Engineer: A lysine near the end of a helix, its long side chain flanked by a tyrosine and an alanine and its charge met by an aspartate, stands out in this site. It belongs to YdaS, a Cro-superfamily DNA-binding transcriptional regulator from Burkholderiaceae.

The target sequence: MKTKTPHPGAPALRAAIKKAGGLKQLATLIGGKTQSQTVANWISRGTPMERCALIQRLTGVRCEDLRPDLDWTALRDAFRDDDADVIASSDDVQPPDGGVPPETGDTSR

The starting nanobody: QVQLVESGGGLVQPGRSLRLSCAASGYTLSDYLVAWYRQAPGKQRELVASILPLGVTNYADSVKGRFTISRDNGKNTVYLQMNSLKPEDTAVYYCNVPADDYWGQGTQVTVSS

Here is the predicted structure of the unmutated complex.
Amino acid sequence: MKTKTPHPGAPALRAAIKKAGGLKQLATLIGGKTQSQTVANWISRGTPMERCALIQRLTGVRCEDLRPDLDWTALRDAFRDDDADVIASSDDVQPPDGGVPPETGDTSR
Amino acid sequence: QVQLVESGGGLVQPGRSLRLSCAASGYTLSDYLVAWYRQAPGKQRELVASILPLGVTNYADSVKGRFTISRDNGKNTVYLQMNSLKPEDTAVYYCNVPADDYWGQGTQVTVSS
């Protein structure tokens, strides 16, 4: 296999890269010393959930399209104005503590 | 079919202001990062300012505080307001959409005398 299988959100991430002016530009705009290669790796690994809102704010590309594998309606309900006091649980996707990401971080910077 | 047309350049004295415009046809600027670059004779082209689809802006350190990029999506136009101009700002200024590598023809800004 010469290339990895793209994540289902890859078309949206490619659109975000284009709208931001290229891979290096998007990486710079995200900040935190994010490198171009890290963003490029998200094409196969998926955009990290914690970056989706920032990418949407920068480019207009929606979180739901960047990570169509997540239930954004449920996530937004968990974060509505009443405090997000019950988010911790389910695990798999993102703990509210942020202590140990289950997967994501693939951020090899 | 796509055209970016810069205007508003000219010769001005140090300390004065100019406003550059970049009007697009055949392309919706509001969907993409739009940048102003400049190139002085014998120098590499350098980024001056950029504006993202939802309005986030960035500036080169040499122009921060003096230049302001903005856009009017109703006119499909991006602006560069250049205040407190210095001789070092003398260059050809280009409007650019990096996503599809579109460039305008450039407009000359000369700050002298």
């Amino acid at each position: 296999m010469k290339t990895k299988t793209p994540h289902p959100g890859a078309p949206a991430l490619r659109a975000a890269i284009k709208k931001a002016g290229g891979l290096k530009q998007l990486a710079t705009l995200i900040g935190g010393k994010t490198q171009s290669q890290t963003v490029a790796n998200w094409i196969s690994r998926g955009t990290p959930m914690e970056r989706c809102a920032l990418i949407q704010r920068l480019t207009g590309v929606r979180c739901e399209d960047l990570r169509p594998d997540l239930d954004w309606t449920a996530l937004r309900d968990a974060f509505r104005d009443d405090d997000a006091d019950v988010i911790a649980s389910s695990d798999d996707v993102q703990p509210p503590d942020g202590g140990v990401p289950p997967e994501t971080g693939d951020t090899s910077r | 079919q796509v055209q970016l047309v810069e205007s508003g350049g000219g010769l001005v004295q140090p300390g004065r202001s100019l406003r550059l415009s970049c009007a697009a046809s055949g392309y919706t600027l509001s969907d993409y990062l739009v940048a102003w670059y400049r190139q002085a004779p014998g120098k590499q082209r350098e980024l001056v300012a950029s504006i993202l689809p939802l309005g986030v802006t960035n500036y080169a350190d040499s122009v921060k505080g003096r230049f302001t990029i903005s856009r009017d999506n109703g006119k499909n136009t991006v602006y560069l307001q250049m205040n407190s101009l210095k001789p070092e700002d003398t260059a050809v200024y280009y409007c650019n959409v990096p996503a599809d590598d579109y460039w305008g023809q450039g407009t000359q800004v000369t700050v002298s005398s």

How do they meet?

Analyst: Every structure and binding outcome here is computed, and none is measured. Numbering is sequential along each chain, with no antibody scheme. That lysine is target Lys18, met by binder Tyr32 in CDR1 and Ala99 and Asp100 in CDR3. CDR1 also hydrogen-bonds to target Lys19, while CDR2 covers target Leu29 and the stretch from Arg57 to Gly60.

Engineer: The claim is that Leu52Val+Ala99Leu is predicted to bind better than the running best, our starting design. Agree or disagree?

Analyst: Disagree; it is predicted to bind far worse, with no reliable placement on the target. Binder Leu52 rests against target Leu29 and Leu58, which a shorter valine may not reach. Leucine at 99 could also crowd target Lys18.

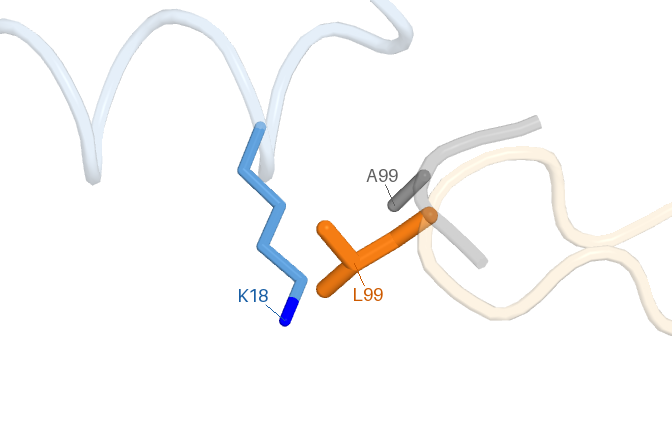
Ala99Leu beside target Lys18, with the old side chain gray, the new one orange and target residues blue. Each close-up shows one of several predicted models, with close polar atoms joined by dashes; only those that persist from model to model count as bonds in the text.

Engineer: Can Leu54Asn+Asp100Leu out-bind the running best?

Analyst: No, it falls far short in the prediction, and its position is uncertain. Leucine at 100 cannot keep the salt bridge to target Lys18. Asparagine at 54 puts a polar amide where leucine lies against target Arg57 and Gly60. Either could matter.

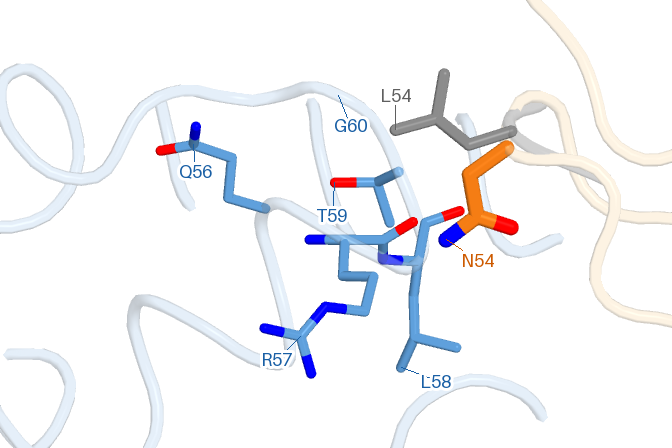
Leu54Asn with target residues Gln56 through Gly60.

Engineer: Would Asp31Glu+Asp100Met strengthen the grip?

Analyst: No, the modelled grip weakens greatly, and no dependable complex emerges. Binder Asp31 makes a backbone hydrogen bond to target Lys19, which glutamate could plausibly keep. Methionine removes the charge paired with target Lys18, making it the likelier culprit.

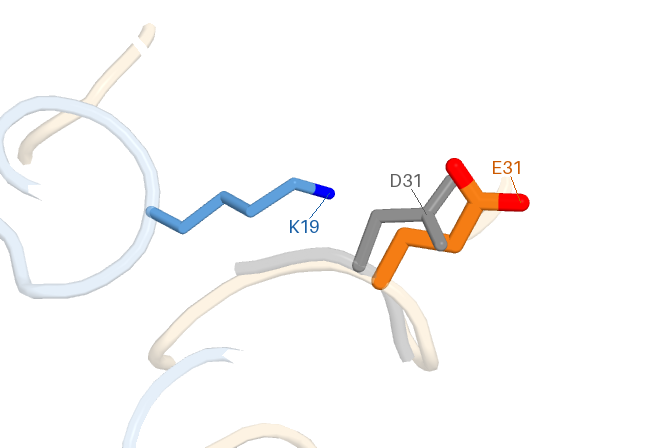
Asp31Glu beside target Lys19.

Engineer: Should Tyr32His+Leu52Phe+Pro53Val go into affinity maturation?

Analyst: No; it seems to undermine predicted binding severely, leaving the docking unresolved. Histidine offers target Lys18 a smaller ring, phenylalanine adds bulk by target Leu29 and Leu58, and valine replaces the proline touching target Thr59. Their effects cannot be separated.

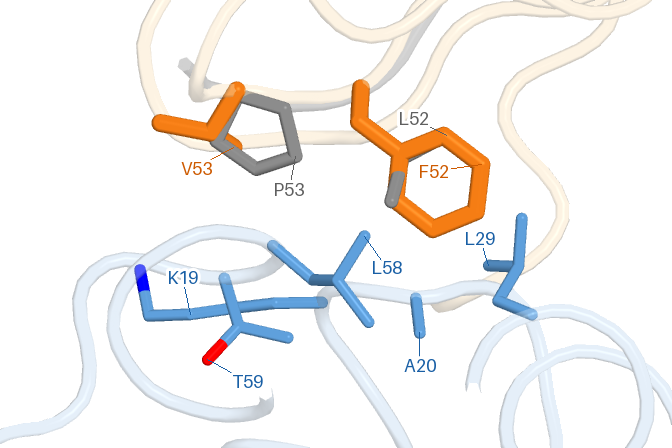
Leu52Phe and Pro53Val near target Leu29, Leu58 and Thr59.

Engineer: Is Asp31Ser+Pro53Leu+Leu54Asp expected to bind less well than the running best?

Analyst: Yes, much weaker binding is predicted, with no trustworthy geometry. Serine removes a negative charge near target Lys19, and losing proline may loosen CDR2. Aspartate at 54 might seem suited to target Arg57, but it gives up leucine's nonpolar contact.

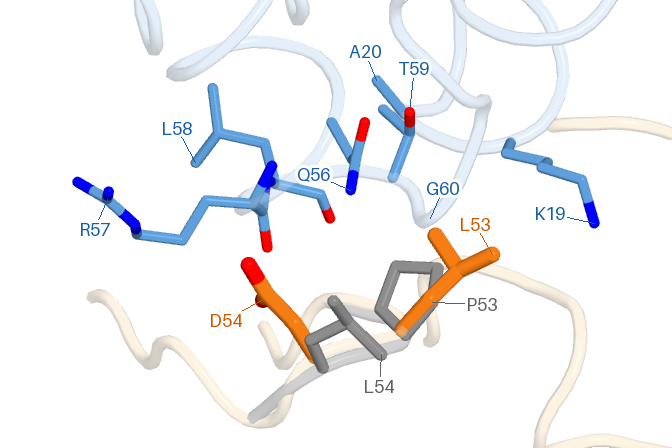
Leu54Asp and Pro53Leu near target Arg57, Thr59 and Gly60.

Engineer: Suppose I claim that Leu33Met+Pro53Ser beats the running best. Do you agree?

Analyst: I disagree; predicted binding is far worse, and the model cannot place the nanobody firmly. Binder Leu33 touches target Ala20 and pairs backbone to backbone with Lys19. Methionine could keep both, so I suspect the loss of proline's rigidity beside target Thr59, though that is unproven.

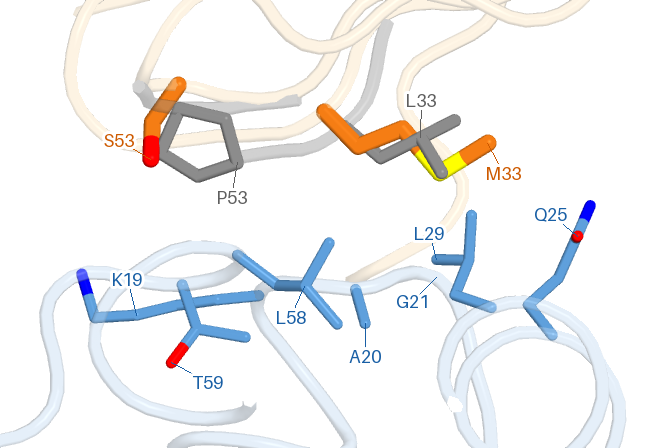
Leu33Met and Pro53Ser near target Lys19, Ala20 and Thr59.

Engineer: Can Tyr32Trp+Pro98His outdo the running best?

Analyst: No, it is expected to fall well short, with no credible arrangement. Binder Pro98 sits against target Gly21, where the missing side chain allows a close approach. Histidine may not fit there, and tryptophan may be too broad beside target Lys18.

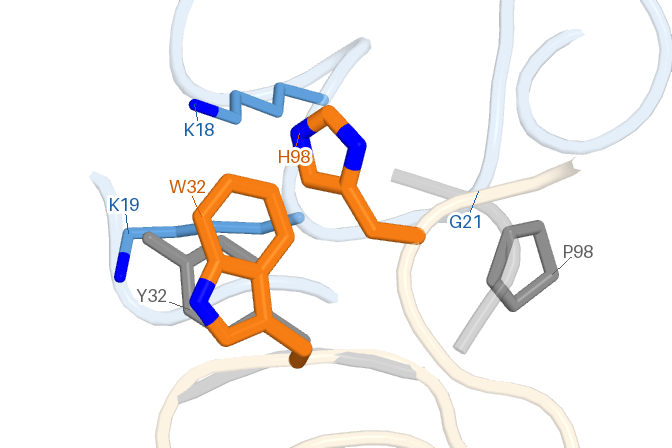
Tyr32Trp and Pro98His with target Lys18, Lys19 and Gly21.

Engineer: Would Tyr32Phe+Pro53Leu+Ala99Leu tighten the hold?

Analyst: No, the computed hold is far weaker, and the orientation is in doubt. Phenylalanine keeps a ring for target Lys18 and loses only a hydroxyl. The larger changes are extra bulk at 99, beside that same lysine, and losing the proline against target Thr59.

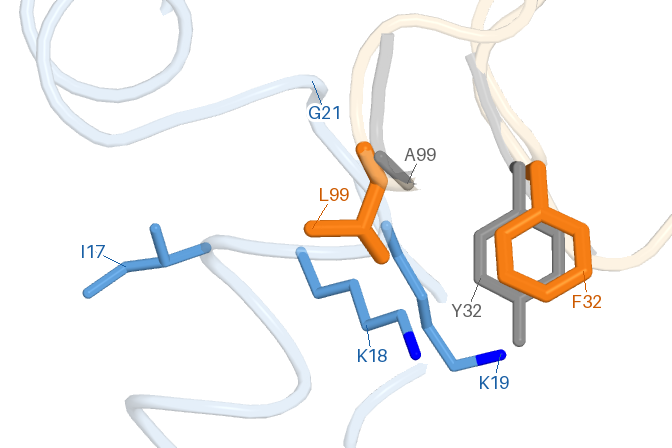
Ala99Leu and Tyr32Phe near target Lys18 and Lys19.

Engineer: Does Leu33Tyr+Ala99Met+Asp100Ser belong in the maturation round?

Analyst: No; predicted binding suffers badly, and no convincing fit appears. Target Lys18 loses its acidic partner and gets a longer neighbor at 99. Tyrosine also brings a rigid ring to the spot by target Ala20, so several explanations remain open.

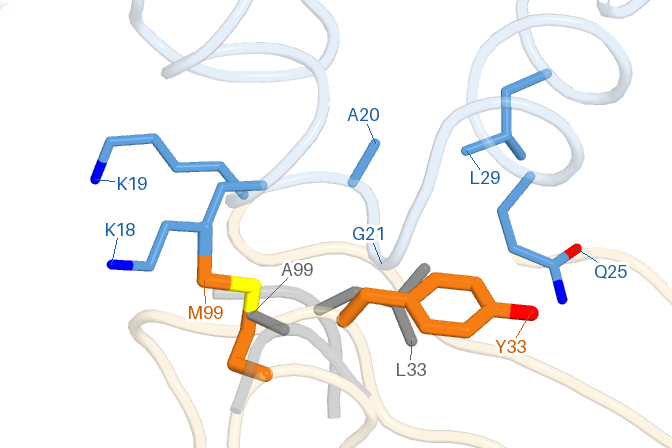
Leu33Tyr and Ala99Met near target Lys18, Lys19 and Ala20.

Engineer: Should we expect Asp31Thr+Leu54Trp+Ala99Pro to bind less well?

Analyst: Yes, it is expected to bind far less well, without a settled placement. Threonine drops the charge near target Lys19, tryptophan may overfill the space by Arg57 and Gly60, and proline constrains the CDR3 backbone next to Lys18.

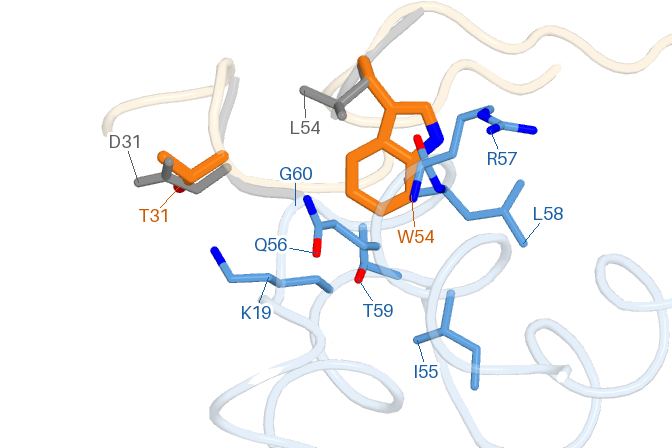
Leu54Trp and Asp31Thr near target Lys19, Arg57 and Gly60.

Engineer: Agree or disagree: Leu33Asn+Leu54Glu is predicted to be a better binder than the running best?

Analyst: Disagree; it is modelled as far worse, with no reliable docking. Both swaps trade leucine for a polar group, one by target Ala20 and one by Arg57 and Gly60. Burying such groups is costly, and any attraction between glutamate and arginine apparently fails to rescue the pair.

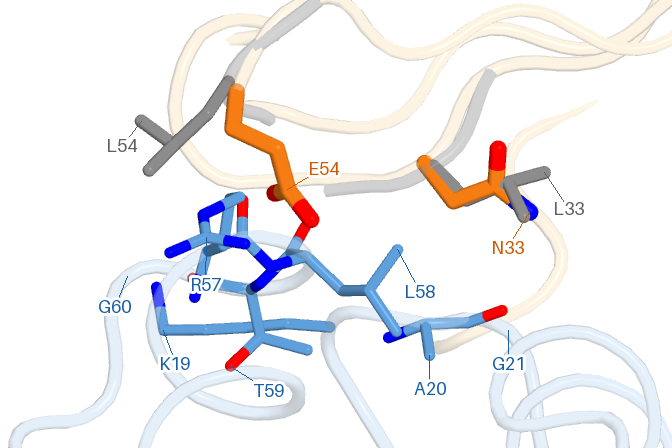
Leu33Asn and Leu54Glu near target Ala20, Arg57 and Gly60.

Engineer: Can Asp31Glu+Asn58Tyr out-bind the running best?

Analyst: Yes, by prediction it can, and it becomes the running best. Binder Glu31 keeps the backbone hydrogen bond to target Lys19 and, being longer, adds a salt bridge to it. Binder Asn58 only grazes target Leu29, whereas tyrosine lays its ring against it. Binder Leu33 also gains contact with target Gln25. The two swaps carry forward, and neither can take sole credit.

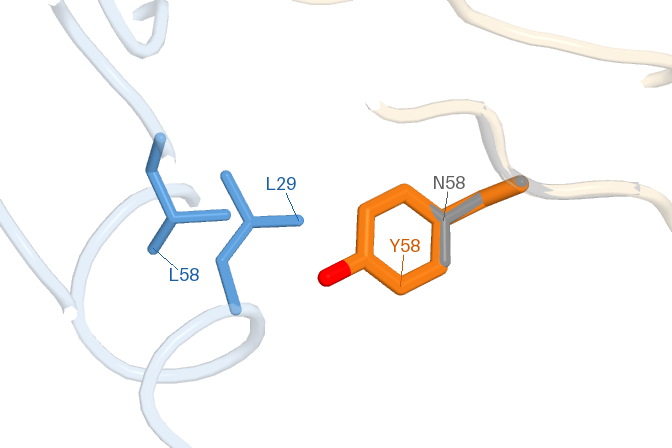
Asn58Tyr with target Leu29 and Leu58.

Engineer: Would Glu31Gly+Leu33Tyr+Leu52Asn strengthen that grip?

Analyst: No, the predicted grip weakens sharply, and the complex is poorly defined. Glycine forfeits the salt bridge to target Lys19, and asparagine offers little to the greasy surface of target Leu29 and Leu58. Tyrosine may also crowd target Ala20 and Gln25.

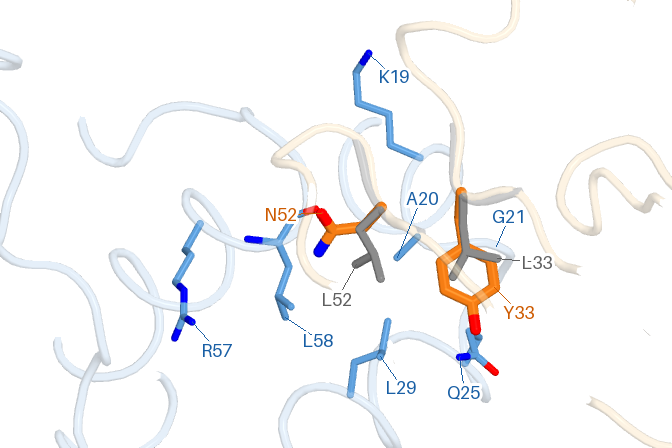
Leu33Tyr and Leu52Asn near target Ala20, Gln25, Leu29 and Leu58.

Engineer: Should Leu52Tyr+Leu54Met go into maturation?

Analyst: Not as a pair; it seems to undermine predicted binding. The nanobody shifts, and Met54 spans target Arg57 through Gly60, adding a backbone hydrogen bond with Leu58. Binder Pro53 reaches target Lys19. Tyr52 keeps target Leu29 and hydrogen-bonds to Gln25 but loses Leu58. That lost nonpolar contact may outweigh the gains.

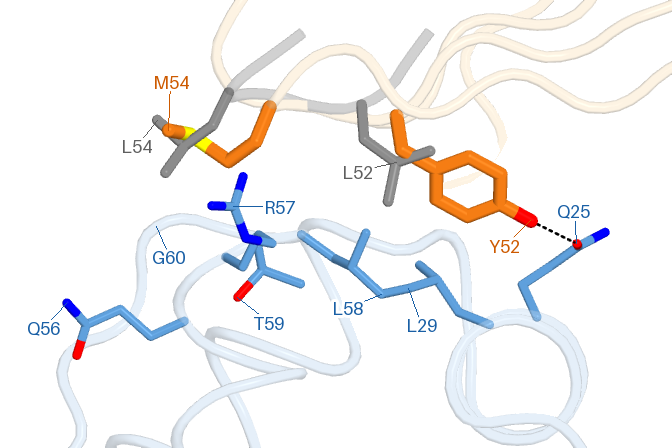
Leu54Met and Leu52Tyr with target Gln25, Leu29 and Gln56 through Gly60.

Engineer: Would one expect Leu33Phe+Pro53Tyr+Ala99Leu to bind less well?

Analyst: Yes, far weaker binding is predicted, and no placement is convincing. All three swaps add bulk, against target Ala20 and Gln25, Thr59, and Lys18 respectively. Crowding could keep the loops from seating.

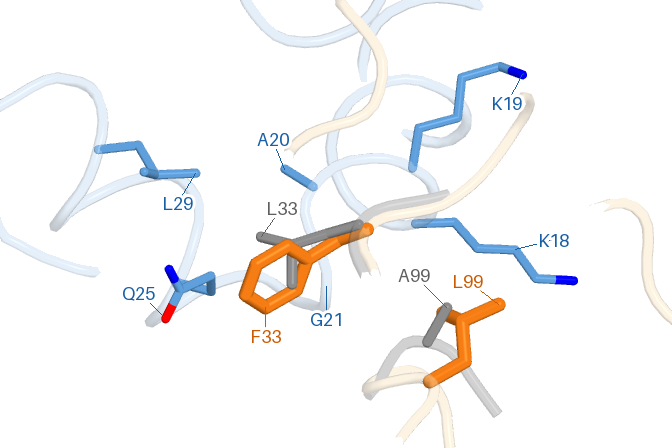
Leu33Phe and Ala99Leu near target Lys18, Ala20 and Gln25.

Engineer: The claim is that Tyr32Phe+Pro53His+Tyr58Val improves on the running best. Agree?

Analyst: Disagree; computed binding is far worse, and the fit is unresolved. Valine removes the ring lying on target Leu29, and histidine replaces the proline at target Thr59. Binder Tyr32, now touching both Lys18 and Lys19, loses its hydroxyl. No single cause can be picked out.

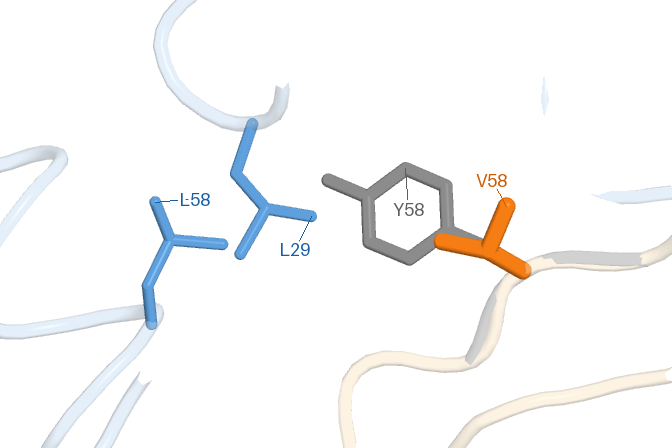
Tyr58Val with target Leu29 and Leu58.

Engineer: Can Leu33Lys+Leu52Tyr out-bind the running best?

Analyst: No, it is predicted to fall far short. In a shifted complex, Lys33 keeps the backbone bond to target Lys19 and the contacts with Ala20 and Gln25, and adds a hydrogen bond to Gln25. Tyr52 touches target Ala20 and Leu29 but again loses Leu58. The contacts alone hardly explain so large a drop.

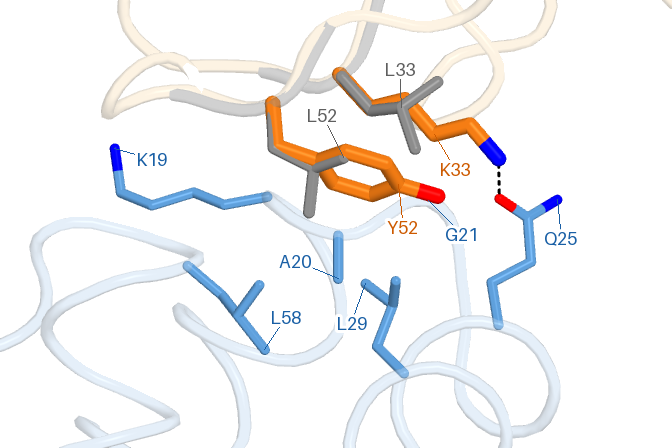
Leu33Lys and Leu52Tyr near target Ala20, Gln25, Leu29 and Leu58.

Engineer: Would Glu31Asp+Leu54Tyr+Tyr58Asn firm up the grip?

Analyst: No, the modelled grip is far weaker, with no dependable geometry. Two swaps undo the gains at target Lys19 and Leu29, so this amounts to the starting design plus Leu54Tyr. That suggests a tyrosine ring sits poorly by target Arg57 and Gly60.

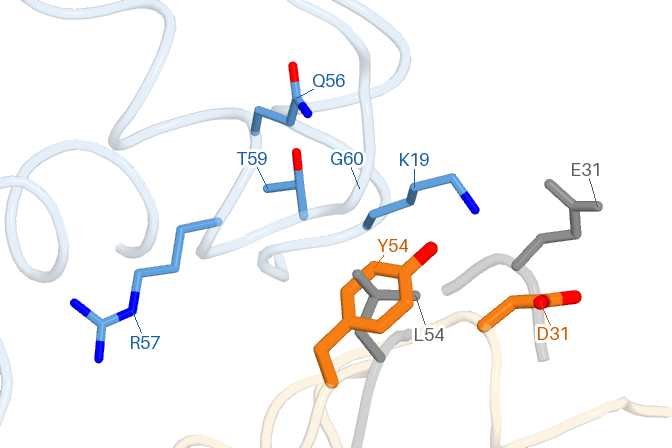
Leu54Tyr and Glu31Asp near target Lys19, Arg57 and Gly60.

Engineer: Should Leu33Lys+Leu52Tyr+Leu54Met go into maturation?

Analyst: Yes; it seems to boost predicted binding, and all three carry forward. With the nanobody shifted, Lys33 keeps its contacts with target Lys19 and Ala20 and hydrogen-bonds to Gln25. Met54 lies along target Arg57 through Gly60, bonding backbone to backbone with Leu58. Tyr52 now covers target Ala20, Leu29 and Leu58 together. Binder Pro53 gains target Lys19, and Pro98 gains Gln25.

The earlier steps lacking either Lys33 or Met54 both lose, so each helps when the other two swaps are present. Plausibly, together they seat the nanobody so that Tyr52 retains target Leu58.

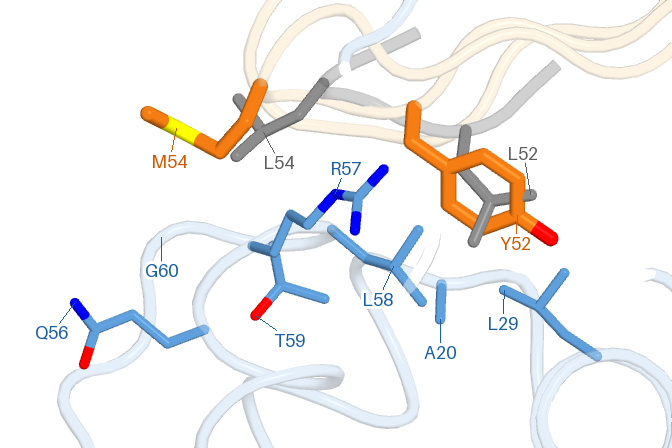
Leu54Met and Leu52Tyr with target Ala20, Leu29 and Gln56 through Gly60.

Engineer: Which design is best overall?

Analyst: The one carrying Asp31Glu+Leu33Lys+Leu52Tyr+Leu54Met+Asn58Tyr. It is predicted to bind far better than the start, with a confidently modelled interface.

Its sequence: QVQLVESGGGLVQPGRSLRLSCAASGYTLSEYKVAWYRQAPGKQRELVASIYPMGVTYYADSVKGRFTISRDNGKNTVYLQMNSLKPEDTAVYYCNVPADDYWGQGTQVTVSS

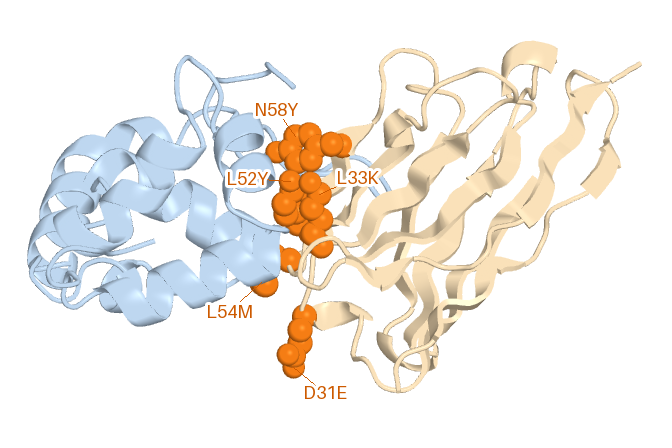
The whole final complex, with the target pale blue, the binder pale orange and side chains that differ from the start as orange spheres.

Engineer: What does this target want from a binder?

Analyst: Around target Lys18, the predictions favor an acid at binder position 100, a small residue at 99 and tyrosine at 32. Target Lys19 takes backbone hydrogen bonds from binder positions 31 and 33. Glutamate is retained at 31, although its salt bridge is absent from the final model.

They also favor tyrosines at binder 52 and 58 over the target's nonpolar patch around Leu29, a flexible methionine at 54 along Arg57 through Gly60, and lysine at 33 reaching Gln25. The swaps at 33, 52 and 54 are favored as a set.

They disfavor replacing Asp100, Pro53 or Pro98, enlarging Ala99, putting rings at 33 or 54, and putting acids or amides at 54. Most of those warnings come from combined swaps, so each is tentative for any single position.